# A nanobody interface on Corynebacterium flavodoxin

## The starting design

The target was a flavodoxin from Corynebacterium, and the binder was a nanobody (VHH) of 116 residues. All structures and outcomes described here came from computational predictions, not from experiments.

Target sequence: MKALILHESYFGNTKTVAESIAAGISDRGVTTLVTPIADAPDELPEDLDILILGAPTHDRKLPSAASRDKAVAAGGAPTSRGVADWLDQAELPEHLYIAVFDTSTGKNWLSGSAAKRMAKLLGQRKPPLKPILKTFLVSGNEGPLADGELDAARTWGRLLAADARQKHLQNQ

Starting nanobody sequence: EVQLVESGGGQVETGGSLRLSCQASGSISSLYAVAWFRQRPGKEREFVATIVIEDGSTTYGSSVKGRFTISRDNAKSTVYLQMNSLKPEDTAVYYCYASRNGRQSWGQGTQVTVSS

Predicted complex (target, then binder):
Amino acid sequence: MKALILHESYFGNTKTVAESIAAGISDRGVTTLVTPIADAPDELPEDLDILILGAPTHDRKLPSAASRDKAVAAGGAPTSRGVADWLDQAELPEHLYIAVFDTSTGKNWLSGSAAKRMAKLLGQRKPPLKPILKTFLVSGNEGPLADGELDAARTWGRLLAADARQKHLQNQ
Amino acid sequence: EVQLVESGGGQVETGGSLRLSCQASGSISSLYAVAWFRQRPGKEREFVATIVIEDGSTTYGSSVKGRFTISRDNAKSTVYLQMNSLKPEDTAVYYCYASRNGRQSWGQGTQVTVSS
């Protein structure tokens, strides 16, 4: 099985979570590549089994043009595109195992999140895709990650790999 | 689409000063912020300084704070980086950056070399 993790990160927190998720997937013997969204392939490999998308939550949603400008003005790393831009043009196989995650200042259930926005965009496709979602906590938009979040990310990676493998066997 | 042209790079001895200029095509008043990044040999591109165009507020990377000053001249559509107390570690290609509505513009870069 092969996995690809695409991340949008301005201060390194989302990238660090993506790397820890990848470590968890690799613990299950799954080949895993972690790539910034700016470097995402134009077309997904035909043999890709697992796709994971990560982005920080800005203003209860995915980063916007304005919120990206603010992140760079605060010293964040610029990116040529975001996850929303990539999703708008990406072709996703119907049976692809998809998970999404965000980094956010709170698990406020009344707040929107980048993960919920990605799930909504995936659900609006034809045919619709229903990802697994996770939020990881940061103390602020610039970080740091809350204690235990990297361990939680690695554990989540192991669970995603196991779940994807079980669903792959069931479809044989 | 904004065009950015850096100038003012060169060689300088440790402890010296340089002023970099970044001239934008058209008015910079339509931009949110203008920033400087640098790429040191064998390193990833790193943040140096930014100025928010509307209010003039500034942010500096920890390695340059107190030594570098970013400023602007709206009438000339130009952003400056004054680099004082230069160190060999400041040797890099310096890039001007701006964004407008999520569209990024980068200059070609200007080389700064600080000799021992």

Residues are numbered sequentially along each chain, without an antibody numbering scheme. The nanobody sat against a helical stretch of the target and the loop following it. On the helix, Y32 of CDR1 lay against target D69 and K70, and T50 of CDR2 against A73. Nanobody F37 and Y97 both covered target V72 and P78. Along the loop, framework residues F47 and W106 met G75 and P78, respectively, while Q104 of CDR3 touched T79 and hydrogen-bonded to its backbone.

Each step introduced one or more mutations into the reference, meaning the best design up to that point, and was compared with it. Mutated positions always belong to the nanobody.

## CDR1 and the edge of CDR3

Step 1 made Y32→G in CDR1, removing the ring that rested on target D69 and K70. The variant came out behind in the prediction and was not kept. It could not be placed reliably on the target. Glycine offers no side-chain surface and loosens the backbone, and either effect may have contributed.

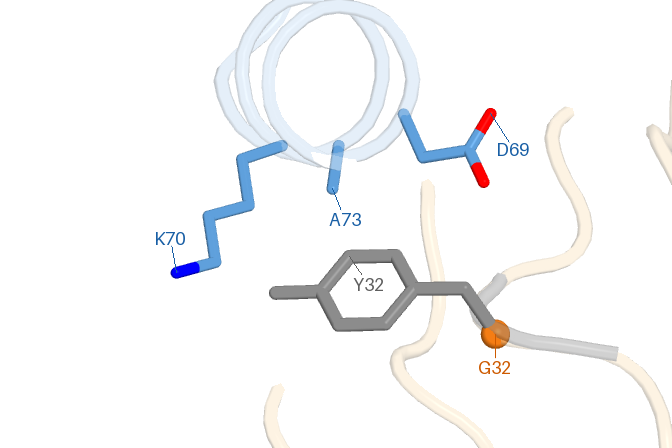
Y32→G overlaid on the reference pose near D69, K70 and A73, with the old side chain in gray, the new residue in orange and target residues in blue. These views use one predicted model apiece and draw its polar contacts as dashes; the text follows the consensus of the predictions, so the two can differ.

Step 2 combined Y32→F/A33→L in CDR1, where the tyrosine contacted target D69 and K70 and the alanine only grazed A73. This design was expected to be a stronger binder and became the reference. F32 retained the contact with D69, though not K70, and L33 reached both V72 and A73. Leucine plausibly covered these small nonpolar side chains better than alanine, but the effects of the two mutations could not be separated.

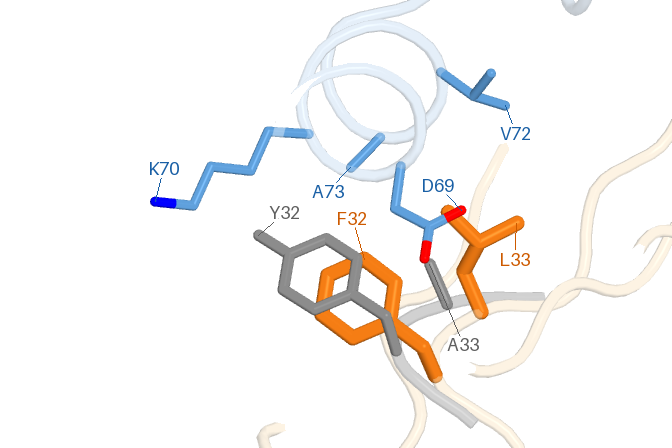
Y32→F/A33→L with target D69, K70, V72 and A73.

In step 3, Q104→T replaced the CDR3 glutamine that hydrogen-bonded to the backbone of target T79. The prediction put the variant behind the reference. T104 made no consistent contact with the target. Threonine can also form hydrogen bonds, but it was probably too short to span this gap.

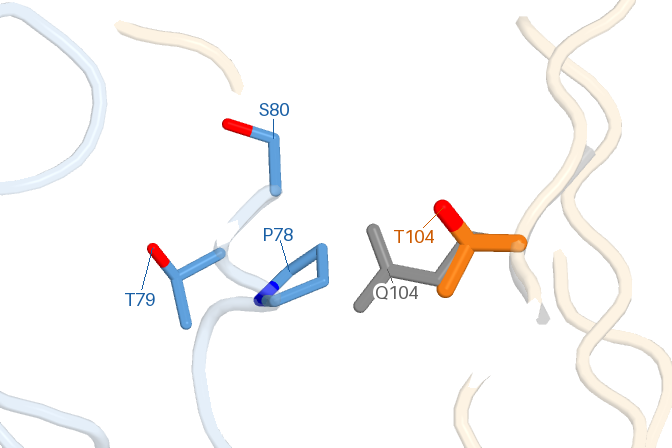
Q104→T beside target P78, T79 and S80.

Step 4 tested L33→T at the CDR1 position lying over target V72 and A73. A weaker binder was expected, and leucine stayed. No dependable binding arrangement emerged. The shorter, partly polar threonine likely made a poorer cover for the nonpolar patch.

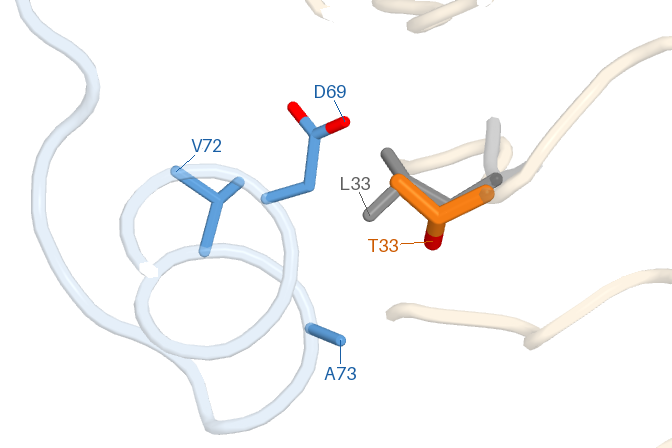
L33→T with target D69, V72 and A73.

## The loops facing D69 and A73

Step 5 paired V52→E/S99→A. V52 in CDR2 had only marginal contact with target A73, whereas S99 in CDR3 hydrogen-bonded to D69. The pair came out far behind in the prediction, with no well-defined position on the target. Alanine lacked the hydroxyl available to D69, and glutamate brought a negative charge near a nonpolar residue. Either mutation, or both, could have been responsible.

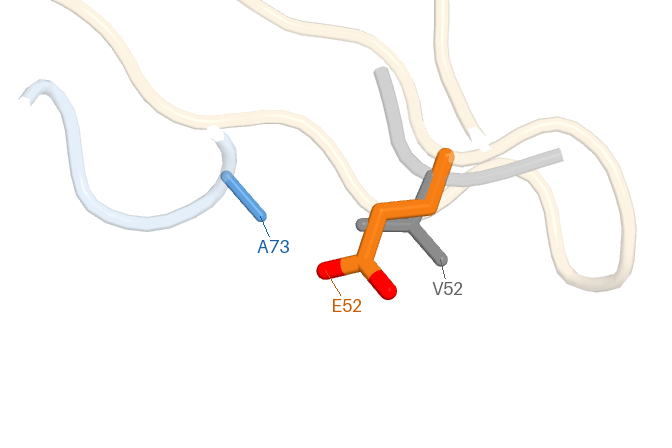
V52→E near target A73.

L33→Y, in step 6, exchanged the leucine against target V72 and A73 for a larger aromatic residue. The variant was expected to be a much weaker binder, and its placement was uncertain. The rigid ring and its polar hydroxyl may have been hard to accommodate in the space leucine occupied.

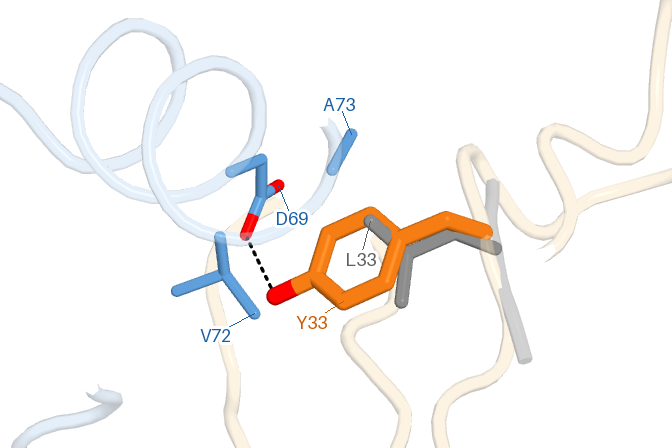
L33→Y with target D69, V72 and A73.

Step 7 made F32→L/L33→Y, changing both the ring on target D69 and the leucine on V72 and A73. This combination also fell far behind in the prediction and yielded no reliable complex. Because L33→Y had done much the same alone, the result said little about leucine at position 32. The step 2 design remained the reference.

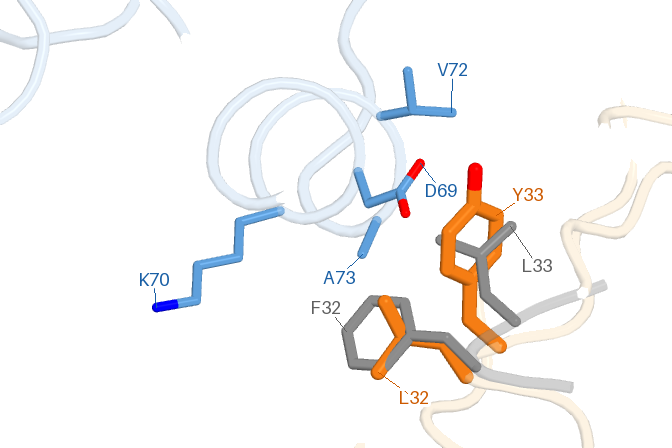
F32→L/L33→Y with target D69, K70, V72 and A73.

## CDR2 and the end of the helix

Step 8 removed a methyl group from CDR2 with T50→S. In the reference, the threonine touched target A73 and hydrogen-bonded to the backbone of V72. The serine variant came out ahead in the prediction and was carried forward. Its hydrogen bond went to the backbone of A73 instead. Backbone carbonyls at the end of a helix are often free to accept a hydrogen bond, and the unbranched serine may have approached one at a better angle.

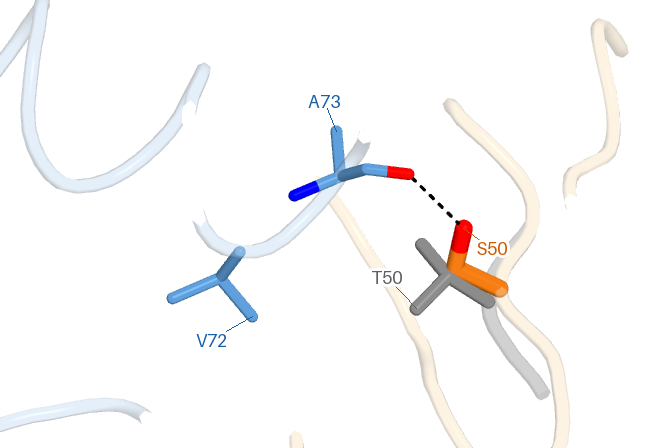
T50→S beside target V72 and A73.

In step 9, S50→W/S99→Y replaced the CDR2 serine bonded to the backbone of target A73 and the CDR3 serine bonded to D69. The result was expected to be a far weaker binder, and no trustworthy pose was found. Large rings probably crowded sites where small hydroxyl-bearing residues had fitted, although the share of each mutation was unknown.

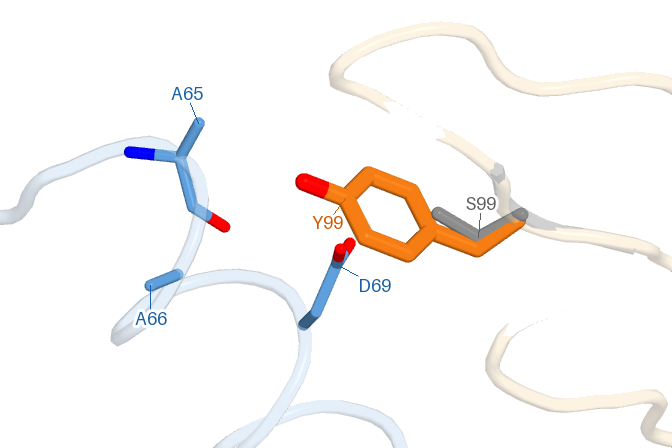
S99→Y overlaid on the reference pose near target A65, A66 and D69.

Step 10 changed only the CDR2 serine, with S50→K at the hydrogen bond to the backbone of target A73. In the prediction, this variant trailed by a wide margin and had no settled placement. Lysine can donate hydrogen bonds, but its length and charge likely suited this close approach to an uncharged surface poorly. S50 was retained.

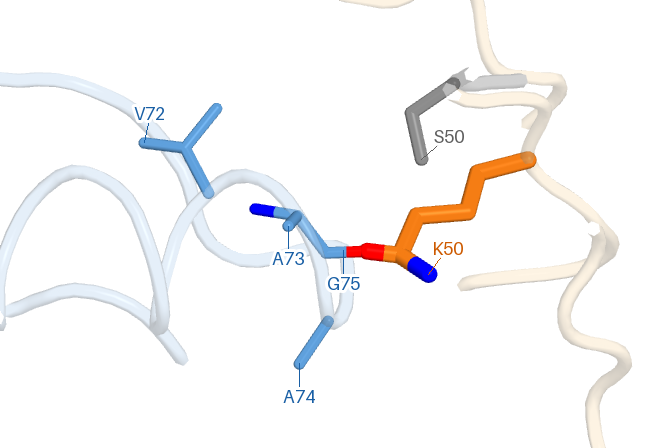
S50→K with target V72, A73, A74 and G75.

## CDR1, CDR2 and CDR3 along the helix

Step 11 introduced L33→F where the CDR1 leucine covered target V72 and A73. The variant was expected to be a weaker binder and was set aside. F33 nevertheless kept those contacts and added D69, while neighboring F32 reached K70, so the contacts alone did not explain the result. Taken with threonine and tyrosine, it suggested that this site preferred a medium-sized aliphatic side chain.

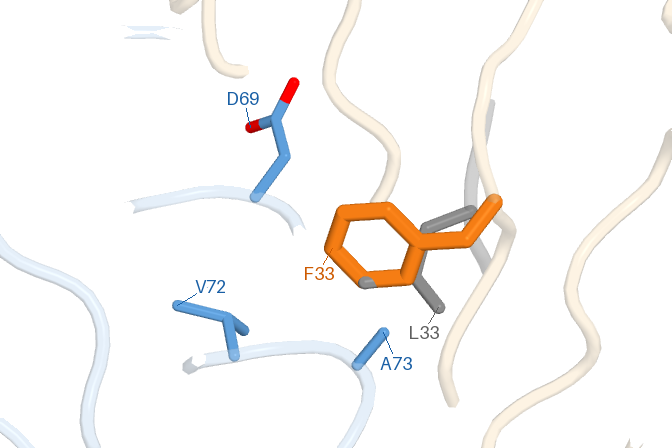
L33→F with target D69, V72 and A73.

Step 12 made G102→A in CDR3, at a glycine that only brushed target A65 and D69. The design came out ahead in the prediction and became the new reference. A102 rested against A65, and its backbone hydrogen-bonded to D69. Elsewhere, the backbone of nanobody N101 also gained a hydrogen bond to D69, F32 reached K70, and L33 reached D69. The added methyl group may have filled a small gap and restrained CDR3 in a shape that seated the nanobody more closely.

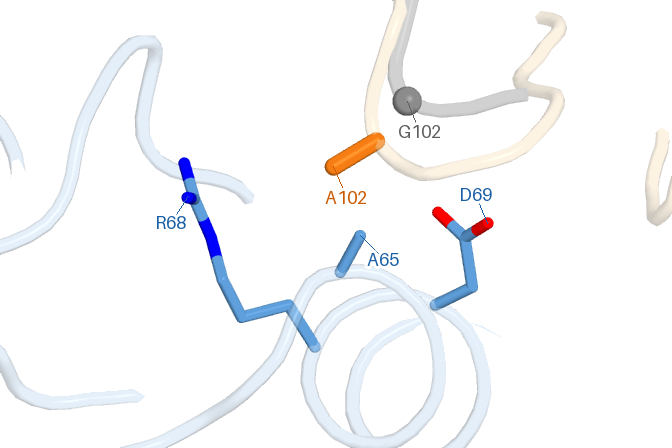
G102→A with target A65, R68 and D69.

Step 13 applied S50→K to this new reference, in which the serine both touched target A73 and hydrogen-bonded to its backbone. Once again, lysine was expected to give a much weaker binder, and the complex could not be modelled with confidence. The change in CDR3 had apparently not made a long, charged residue any easier to accommodate in CDR2.

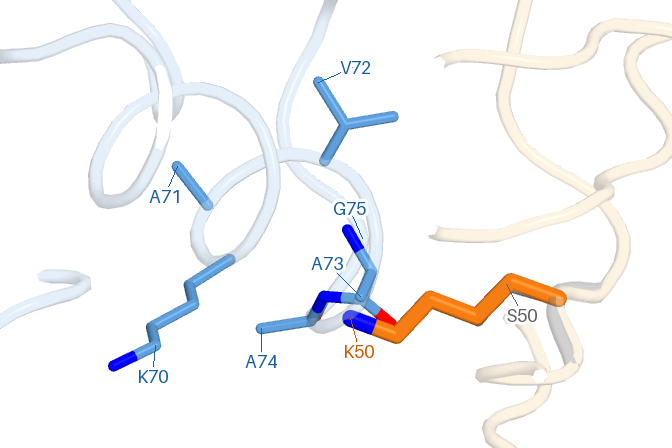
S50→K overlaid on the reference pose near target residues K70 through G75.

In step 14, N101→S shortened a CDR3 residue that hydrogen-bonded to target D69 through its backbone. The prediction placed the variant behind, so asparagine stayed. S101 preserved the backbone bond, but F32 lost K70 and L33 lost D69. The asparagine side chain may therefore have helped indirectly, by supporting the arrangement of the loops.

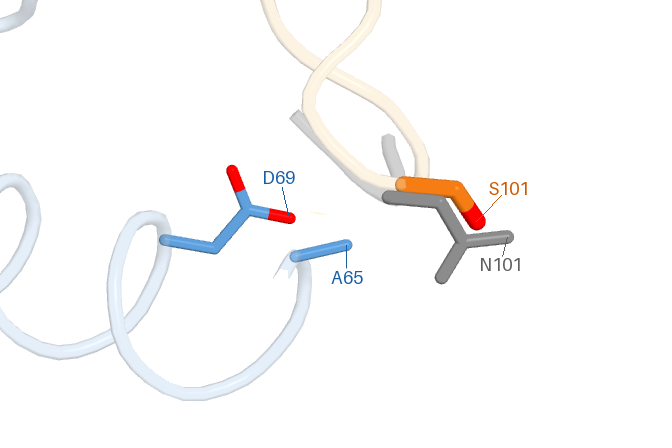
N101→S near target A65 and D69.

## The V72–P78 patch and the flanks of the helix

Step 15 enlarged the CDR3 aromatic residue over target V72 and P78 with Y97→W. This variant was expected to be a far weaker binder. W97 still touched both residues, but the F32–K70 and L33–D69 contacts disappeared, as did the hydrogen bond from the N101 backbone to D69. The bulkier indole probably shifted the nanobody enough to loosen its hold on the helix.

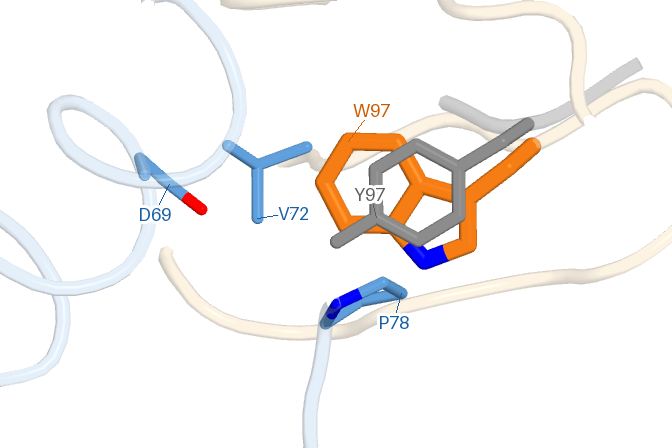
Y97→W with target D69, V72 and P78.

Step 16 tested A102→M at the CDR3 alanine that lay against target A65 and bonded to D69 through its backbone. Methionine came out far behind in the prediction. It touched A65 and R68, but its backbone no longer bonded to D69. With glycine and methionine both trailing alanine, the site appeared to favor a methyl group, with a longer chain perhaps displacing the loop.

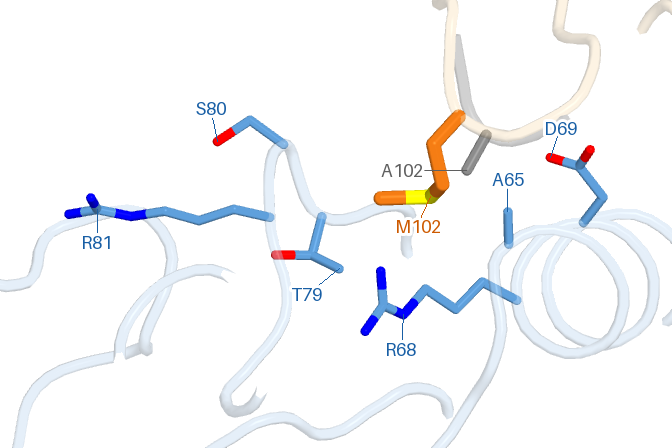
A102→M with nearby target residues including A65, R68, D69 and T79.

Step 17 combined F32→I/T59→F. The CDR1 phenylalanine contacted target D69 and K70, while the CDR2 threonine touched A74 and hydrogen-bonded to the backbone of A73. A much weaker binder was expected, and neither mutation was kept. I32 reached only D69, and F59 lay against A74 and G75 without the hydrogen bond. In CDR3, N101 and A102 lost their backbone bonds to D69, and A102 lost A65. These distant losses suggested a shift of the whole interface, which could not be assigned to either mutation alone.

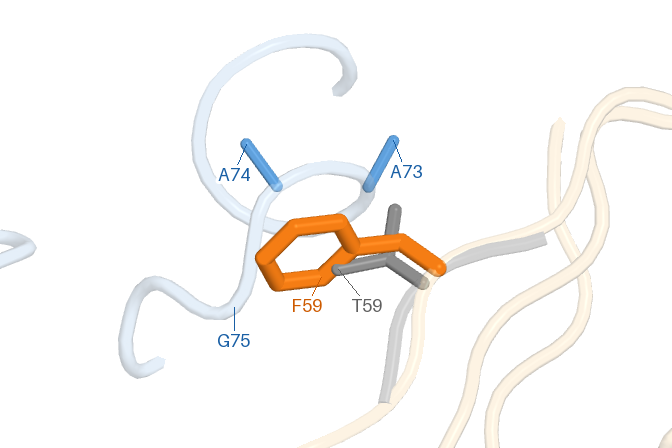
T59→F with target A73, A74 and G75.

Step 18 made Y97→T, replacing the CDR3 ring on target V72 and P78 with a small polar side chain. The variant finished far behind in the prediction, with no reliable placement. Threonine probably left much of the patch uncovered. Since tryptophan had also fared poorly, the site seemed to need a ring close to tyrosine in size.

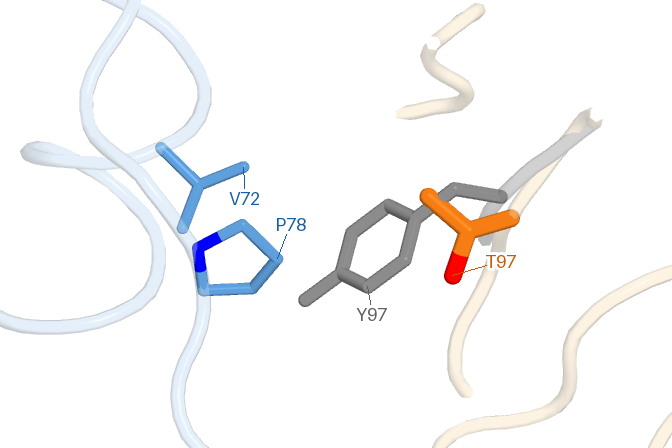
Y97→T overlaid on the reference pose near target V72 and P78.

## The resulting interface

The best design overall was the step 12 reference, carrying Y32→F/A33→L/T50→S/G102→A. It came out far ahead of the starting design in the prediction, and its interface was modelled with confidence.

Final nanobody sequence: EVQLVESGGGQVETGGSLRLSCQASGSISSLFLVAWFRQRPGKEREFVASIVIEDGSTTYGSSVKGRFTISRDNAKSTVYLQMNSLKPEDTAVYYCYASRNARQSWGQGTQVTVSS

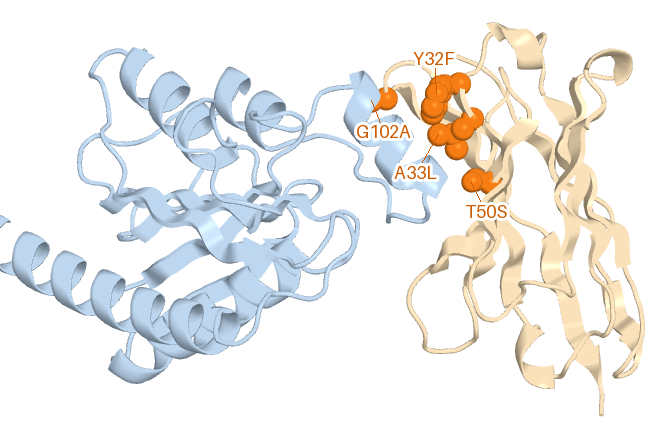
The whole final complex, with the target in pale blue, the nanobody in pale orange and side chains that differ from the start as orange spheres.

The predictions favored close-fitting nonpolar cover for target V72, A73 and P78. Nanobody position 33 did best with leucine, and position 97 with tyrosine. Framework F37, F47 and W106 completed the cover over V72, G75 and P78, although they were never varied. At position 32, an aromatic ring lay across target D69 and K70 in the best design.

Around these contacts, the predictions favored hydrogen bonds made at the right reach. Target D69 was held by the nanobody's S99 and by the backbones of N101 and A102, with asparagine preferred to serine at 101 and alanine fitting against target A65. The backbone of target A73 was met by the small hydroxyl-bearing S50 and T59, and that of T79 by the longer Q104. The evidence for S99 and T59 was less direct, since they were changed only in pairs with other residues.

The predictions argued against extra bulk at nanobody positions 33, 97 and 102, against lysine at 50, and against trimming the side chains at 32, 33, 97, 101 or 104 to glycine, serine or threonine as tested. A side chain that touched more of the target did not necessarily help, and the favored residues were those that filled their own site while leaving the hydrogen bonds to D69 in place.